# Reshaping a minibinder for an LpdD-like protein

The surface this binder covers is a pair of helices rich in charged side chains, flanked by short stretches of strand and a loop. It belongs to an LpdD-like chaperone-like domain-containing protein from Bacillota.

Target sequence: MKYSKTIAGITIEICEKAIGEDLVLTLSGGEKPHIGCVVQAVPRPSLSGDGTISVTSSVINLTGHKDEFLCRRLAENRCRETGKVVVCTGGVHMDHITGEQIEELLKNIDRMMTE

Starting minibinder, 68 residues: MTPEEYLELVLKEEPNISVKDLYDLLKEEFPNYSDMEYLYAMDSVLQGLGDEEKIDEFIKFMVKNFNF

Backbone model:
Amino acid sequence: MKYSKTIAGITIEICEKAIGEDLVLTLSGGEKPHIGCVVQAVPRPSLSGDGTISVTSSVINLTGHKDEFLCRRLAENRCRETGKVVVCTGGVHMDHITGEQIEELLKNIDRMMTE
Amino acid sequence: MTPEEYLELVLKEEPNISVKDLYDLLKEEFPNYSDMEYLYAMDSVLQGLGDEEKIDEFIKFMVKNFNF
């Protein structure tokens, strides 16, 4: 599965591949593709007690908090949605990004995989 | 107990709590964690709840108050 969208003027690509019952996501965006973070999300029962799935994550951070935030968001949301173990790796090239662009990115990146 | 688990319990008891108050509770309960670790935990739990208004409140709080 391959998803592509331009958000905040940045072209972002997400690829999803199954490895048995587990999922791997790759994230790239901007002019300098790179791997900035690796996140493994594992499902667990939520302590809210409402029967929903929550997540335990393990992280390898290479470049900084922005790539980690995005990789966490994608891995954890897909894990909650599917109940499967999900690994997300990659990053988005965001040099000189504005607060408005960051806000647009954080609001819209999850929707790329629901269409 | 992790910060994420703590937040799940807090939101069960106080579903209308503000994002700022959640952040302040994390700092009090987990004083040795970094600001980004608080924000990661908050994003994770709020995304799981699916409350679009609180998620929007959180994103604005994060962008306004942190050098993201």

The binder's first helix lies against the target loop around L47. Its third helix crosses the target from H65 to R80, while its fourth helix and tail reach the stretch from G99 to K107.

Each variant is built on the best design so far, called the parent, and every replacement is in the binder. All structures and binding changes here are computed predictions, and none is measured.

## L39→R + F68→Y

Binder L39 only grazes target F69, while the terminal F68 rests among target H65, K66, F69, I102 and L106. The thing to know about this pair is that it greatly weakens the predicted interaction.

R39 now leans on target F69, and Y68 trades target H65, F69 and L106 for I97. Both replacements bring polar groups to a largely hydrophobic patch, which may be the cost. The starting design remains the parent.

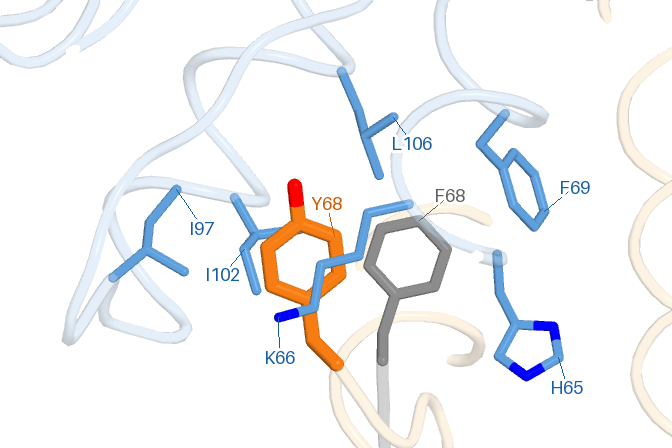
F68→Y, with the old side chain in gray, the new one in orange, and target residues including F69, I97 and I102 in blue. The close-ups each come from a single predicted structure, whose polar contacts are dashed; a bond that most other predictions lack is treated as absent in the text.

## Y40→W + S44→R

Binder Y40 hydrogen-bonds to target E68 and lies against F69 and R72; binder S44 hydrogen-bonds to target E76 and R80. If these replacements are built in, the target is expected to find a much looser partner.

W40 loses the bond to target E68. R44 forms a salt bridge with target E76 but sits near the positive R72, and the binder's first helix loses contacts. Extra bulk and charge repulsion could both contribute.

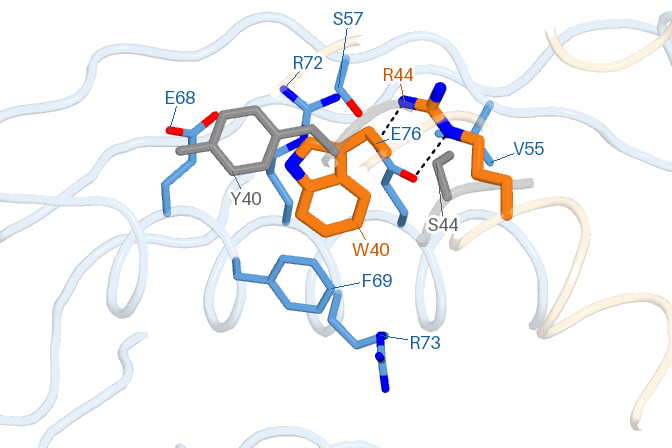
Y40→W + S44→R beside target E68, F69, R72 and E76.

## M36→E + F68→L

Binder M36 touches target H65, as does the binder's terminal F68 ring. Together, these replacements appear to impair predicted binding severely.

E36 still meets target H65, while L68 keeps target F69 and I102 but lets go of H65 and L106. Leucine may cover this patch less well than phenylalanine, though the new charge at position 36 could matter as much.

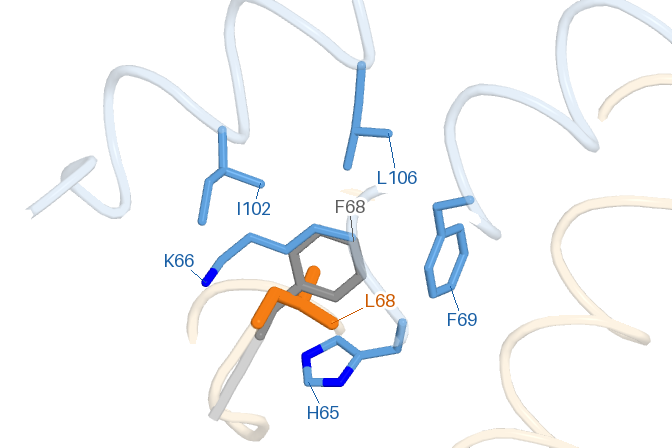
F68→L with target H65, K66, F69, I102 and L106.

## E4→D + L9→Q

In the binder's first helix, E4 brushes target R44 and L9 sits against target L47. Relative to the parent, this variant is predicted to be a far poorer binder.

D4 stays at the margin, and Q9 makes no lasting contact. Losing the hydrophobic leucine pairing is a plausible cause.

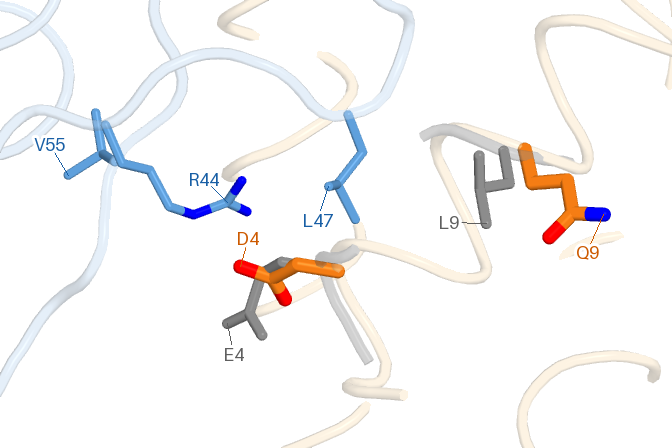
E4→D + L9→Q near target R44, L47 and V55.

## L9→E + F58→L

Binder L9 leans on target L47, and binder F58, in the fourth helix, just reaches target F69. In the prediction, the variant underperforms the parent by a wide margin.

Neither new side chain holds on to the target, and binder E8 loses its links to target R44, L47 and S54. A charge in place of L9 may unsettle that whole region.

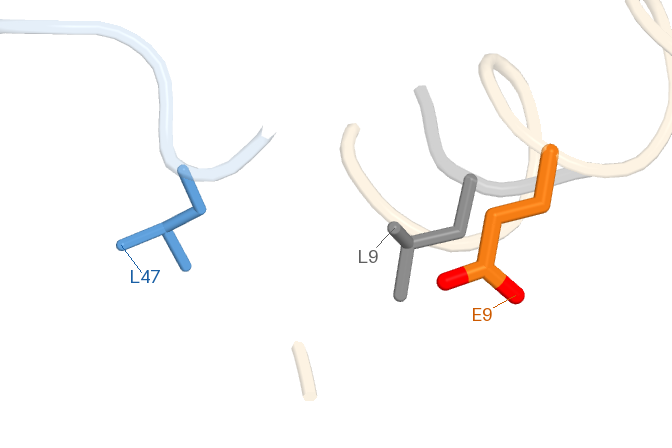
L9→E next to target L47.

## S44→N + V63→I

Binder S44 bonds to target E76 and, through its backbone, to R80; binder V63 touches target G99. With this pair, predicted binding improves on the parent.

N44 keeps the backbone bond, rests against target E76, and adds hydrogen bonds to target R80 and the V55 backbone. I63 reaches target I102 and E103. The amide's bridge between helix and strand may help, as may isoleucine's extra surface. Both are carried into the new parent.

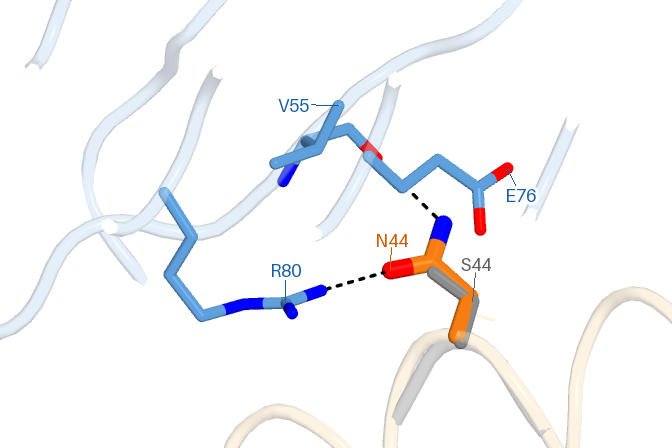
S44→N among target V55, E76 and R80.

## M36→L + Y40→F

Binder M36 contacts target H65, and binder Y40 hydrogen-bonds to target E68. The main point about these conservative replacements is that they weaken the modelled interaction.

L36 still touches target H65, and F40 still lies against target E68, F69 and R72. The hydrogen bond is gone, which suggests that the tyrosine hydroxyl is useful, although L36 may share the blame.

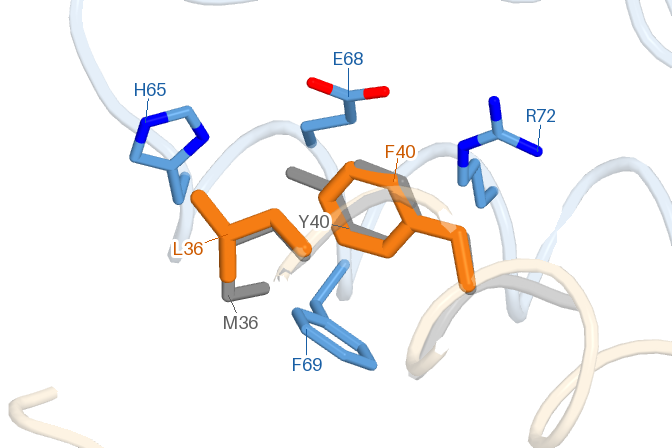
M36→L + Y40→F with target H65, E68, F69 and R72.

## E8→Y + I59→L

Binder E8 makes a salt bridge with target R44 and hydrogen bonds to S54 and the L47 backbone. Binder I59 nestles against target E103, L106 and K107. With both replaced, the target is predicted to find a much looser partner.

L59 keeps the same neighbors, but Y8 finds no stable contact, and binder E5 and L9 come away from target L47. The glutamate probably helps pin the first helix in place.

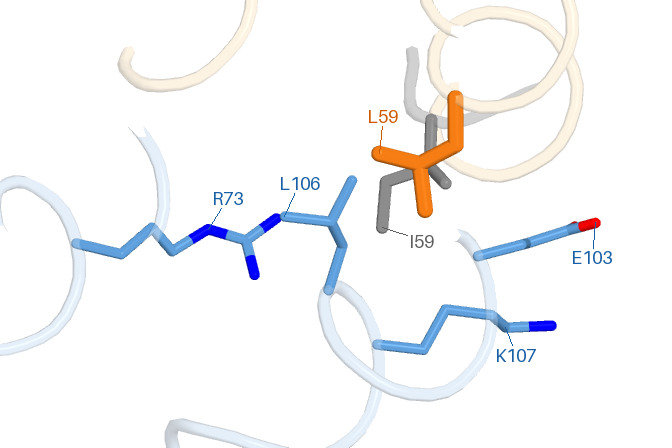
I59→L beside target E103, L106 and K107.

## E5→D + E8→Q

Binder E5 rests on target L47, next to the polar links that binder E8 makes with target R44, L47 and S54. This combination appears to impair computed binding.

D5 takes over the salt bridge to target R44, but Q8 merely skims target S54, and binder L9 and K12 lose their packing against the loop. Moving the bridge along the helix seems not to replace what E8 supplies.

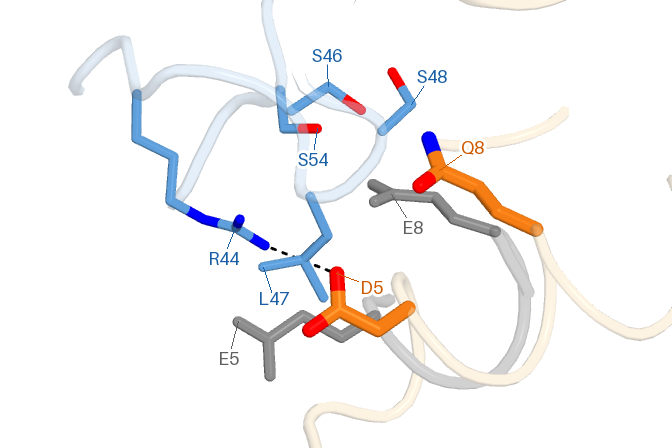
E5→D + E8→Q near target R44, L47, S48 and S54.

## E4→V + D43→Q

Binder E4 hardly reaches target R44. Binder D43 touches target F69 and forms a salt bridge with R73, but also lies near the negative E76. Relative to the parent, the variant is a better predicted binder.

V4 stays peripheral, while Q43 hydrogen-bonds to the backbone of target F69. Binder M36 and L39 settle against that residue, and binder Y40 gains a bond to target H65. Relief of charge repulsion may outweigh the lost bridge, though V4 could contribute. This variant becomes the parent.

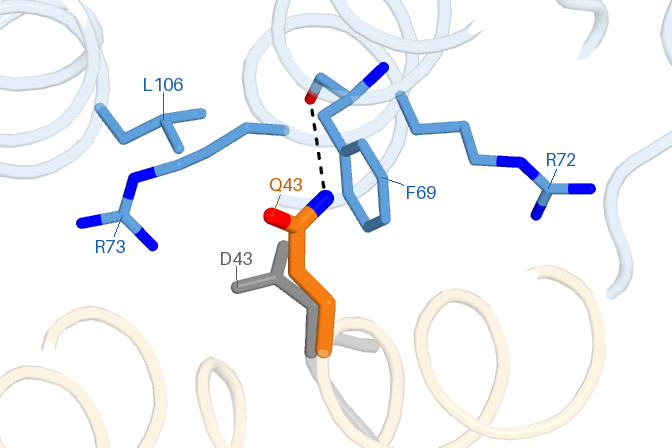
D43→Q with target F69, R72, R73 and L106.

## M36→T + Q47→Y

Binder M36 now touches target H65 and F69, and binder Q47 hydrogen-bonds to target R73 and E76. As modelled, the variant falls far short of the parent.

T36 loses steady contact, and Y47 lies against target R73 without those hydrogen bonds. Threonine may be too short, and tyrosine poorly shaped to stand in for the amide.

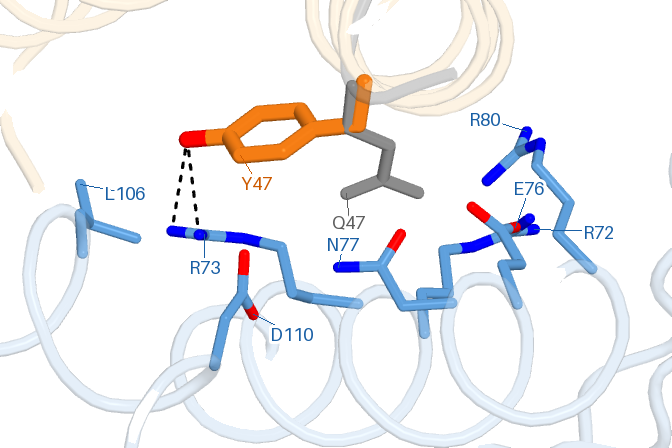
Q47→Y among target R73, E76, N77 and R80.

## M36→E + N44→S

Binder M36 lies against target H65 and F69, while binder N44 links target V55 and R80. For this pair, predicted binding deteriorates sharply.

The binder cannot be placed reliably, so contacts offer no explanation. Serine restores the starting residue, and E36 has appeared in another poor variant, but neither effect is isolated.

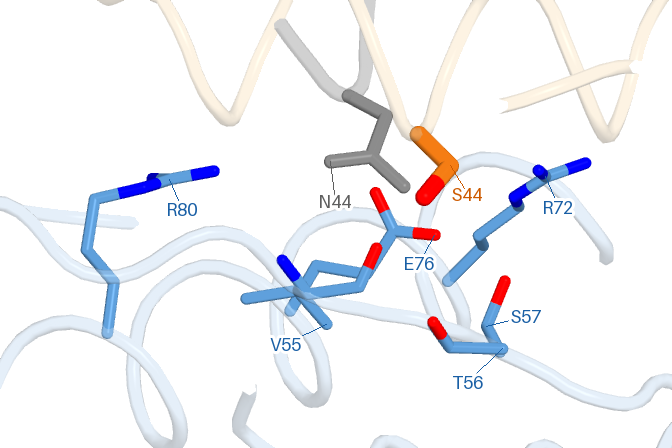
N44→S near target V55, E76 and R80.

## E8→Y + Y40→Q

Binder E8 holds target R44, L47 and S54, and binder Y40 bonds to target H65 and E68. The upshot of replacing both is a far weaker predicted interaction.

No dependable arrangement of the complex emerges. One reading is that two separate anchors are lost at once.

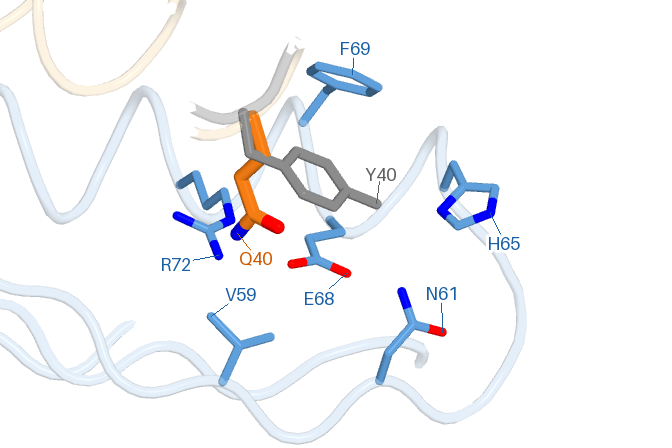
Y40→Q laid onto the parent's pose, beside target H65, E68, F69 and R72.

## N44→L + K60→W

Binder N44 hydrogen-bonds to target V55 and R80, and binder K60 sits near the similarly charged target K107. If both are replaced, the target is expected to meet a much looser partner.

The binder's position is uncertain. Leucine resembles asparagine in size but cannot make its side-chain hydrogen bonds, a possible cause alongside the bulky tryptophan.

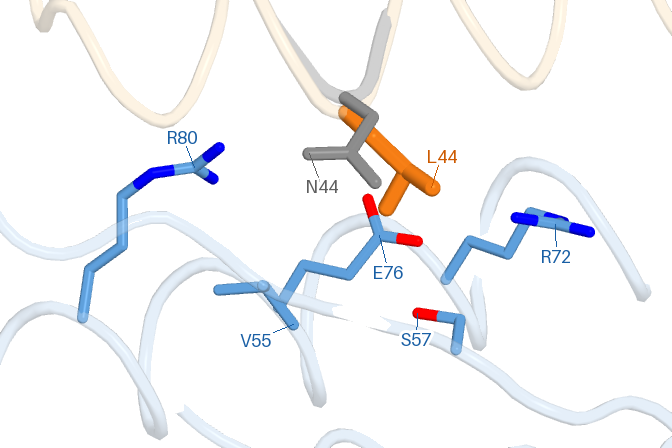
N44→L overlaid on the parent's pose, with target V55, E76 and R80.

## L9→F + Y40→V

Binder L9 meets target L47, and the ring of binder Y40 covers target E68, F69 and R72. These replacements appear to damage modelled binding badly.

The binder shifts. V40 touches target F69, R72 and R73, F9 has no consistent partner, and binder E8 loses target R44 and L47. Hydrophobic character alone seems insufficient without the original shapes.

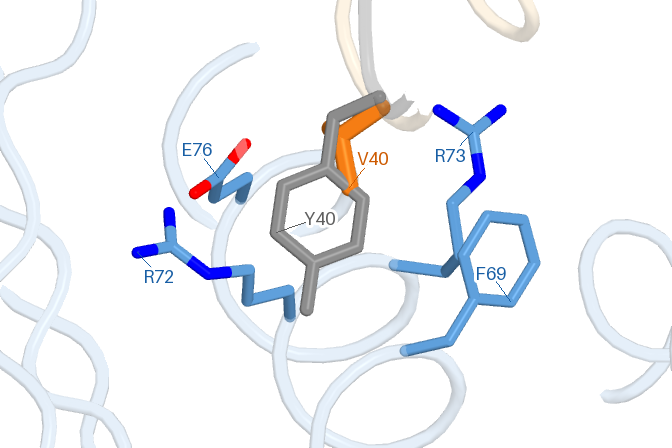
Y40→V with the parent laid onto the new pose, near target F69, R72, R73 and E76.

## Y40→V + N44→A

Binder Y40 bonds to target H65 and E68, and binder N44 to target V55 and R80. Compared with the parent, the variant is predicted to be a much poorer binder.

V40 retains contact with target F69 and R72, and A44 keeps only the backbone bond to target R80. The missing side-chain hydrogen bonds likely explain much of the drop.

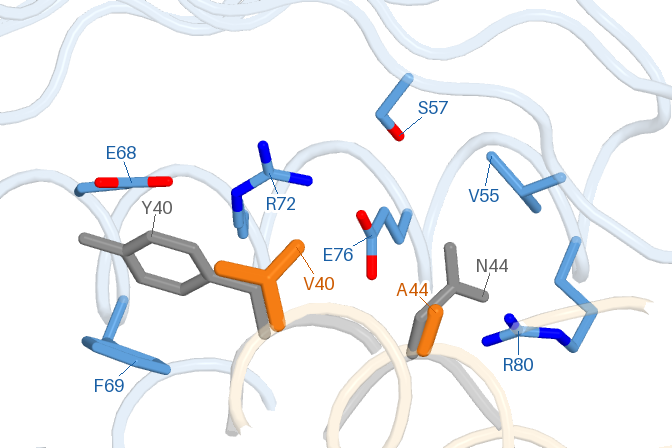
Y40→V + N44→A with target V55, E68, F69, R72 and R80.

## E5→S + K60→Q

Binder E5 touches target L47, and binder K60 lies close to target K107. In the calculation, this variant greatly underperforms the parent.

S5 still meets target L47, and Q60 gains a hydrogen bond to target E103, though binder L9 slips off the loop. These modest changes do not readily explain so large a loss.

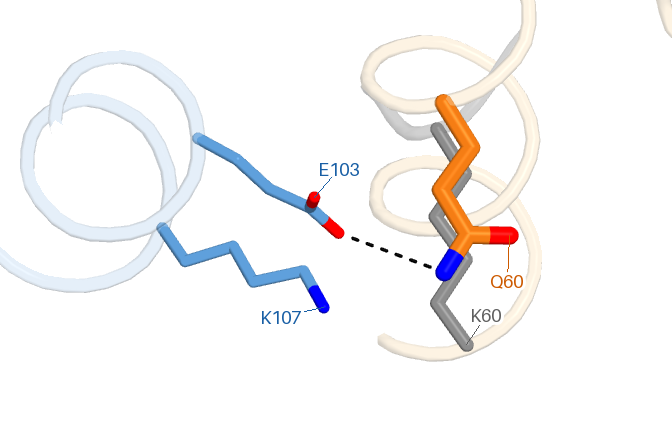
K60→Q beside target E103 and K107.

## E5→K + N44→I

Binder E5 rests against target L47, while binder N44 sits among target V55, E76 and R80. Here, expected binding deteriorates steeply relative to the parent.

There is no trustworthy placement to inspect. Isoleucine removes the amide and lysine reverses a charge near the loop, so either could be responsible.

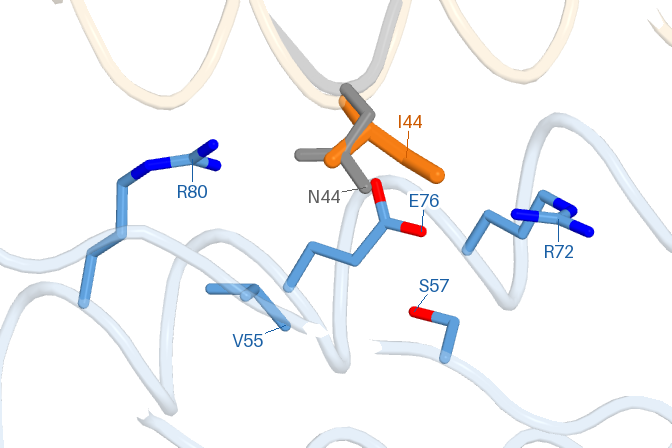
N44→I superimposed on the parent's pose, with target V55, E76 and R80.

## Y40→H + I59→L

Binder Y40 hydrogen-bonds to target H65 and E68, and binder I59 contacts target E103, L106 and K107. The thing to note is that this pair weakens the predicted interaction.

H40 preserves the ring packing and the bond to target E68 but not the one to H65, and L59 loses target E103. Histidine may be a partial substitute for tyrosine. The parent stays.

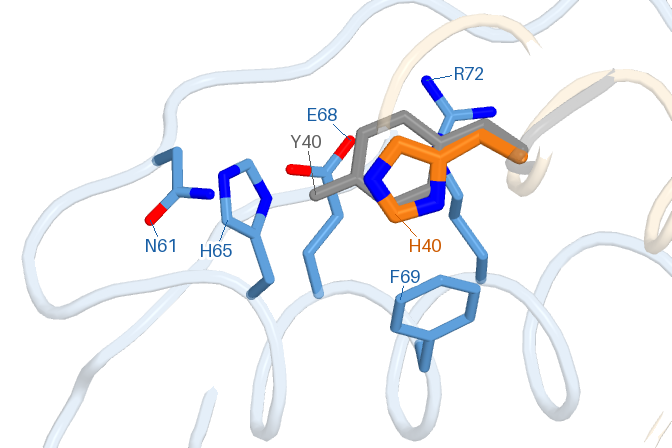
Y40→H among target H65, E68, F69 and R72.

## E4→V + D43→Q + S44→N + V63→I

The best design overall carries these four replacements. It is predicted to bind better than the start, and its interface is modelled with confidence.

Final sequence: MTPVEYLELVLKEEPNISVKDLYDLLKEEFPNYSDMEYLYAMQNVLQGLGDEEKIDEFIKFMIKNFNF

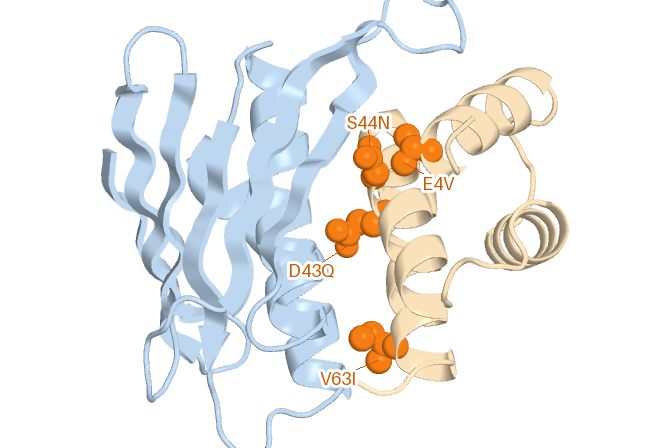
The final complex, with the target in pale blue, the binder in pale orange and the side chains that differ from the start as orange spheres.

## What this target wants from a binder

Because the replacements come in pairs, preferences at single positions are inferences. At the center, the predictions favor tyrosine at binder position 40, with its ring against target F69 and R72 and hydrogen bonds to H65 and E68. Variants with phenylalanine or histidine there lose less than those with tryptophan, valine or glutamine. Neutral amides at binder positions 43, 44 and 47 suit the mixed charges of target R73, E76 and R80, probably because they offer hydrogen bonds without repulsion.

At the target loop, the predictions favor glutamate at binder position 8, tied to target R44, L47 and S54, and leucine at position 9 against target L47. Along the target helices they favor hydrophobic cover: binder M36, L39 and F68 around target F69, and binder I59 and I63 along target G99 to K107.

The changes they disfavor are adding charged or polar groups to that hydrophobic cover, giving up E8, L9 or Y40, and exchanging N44 for a smaller, hydrophobic or positively charged side chain.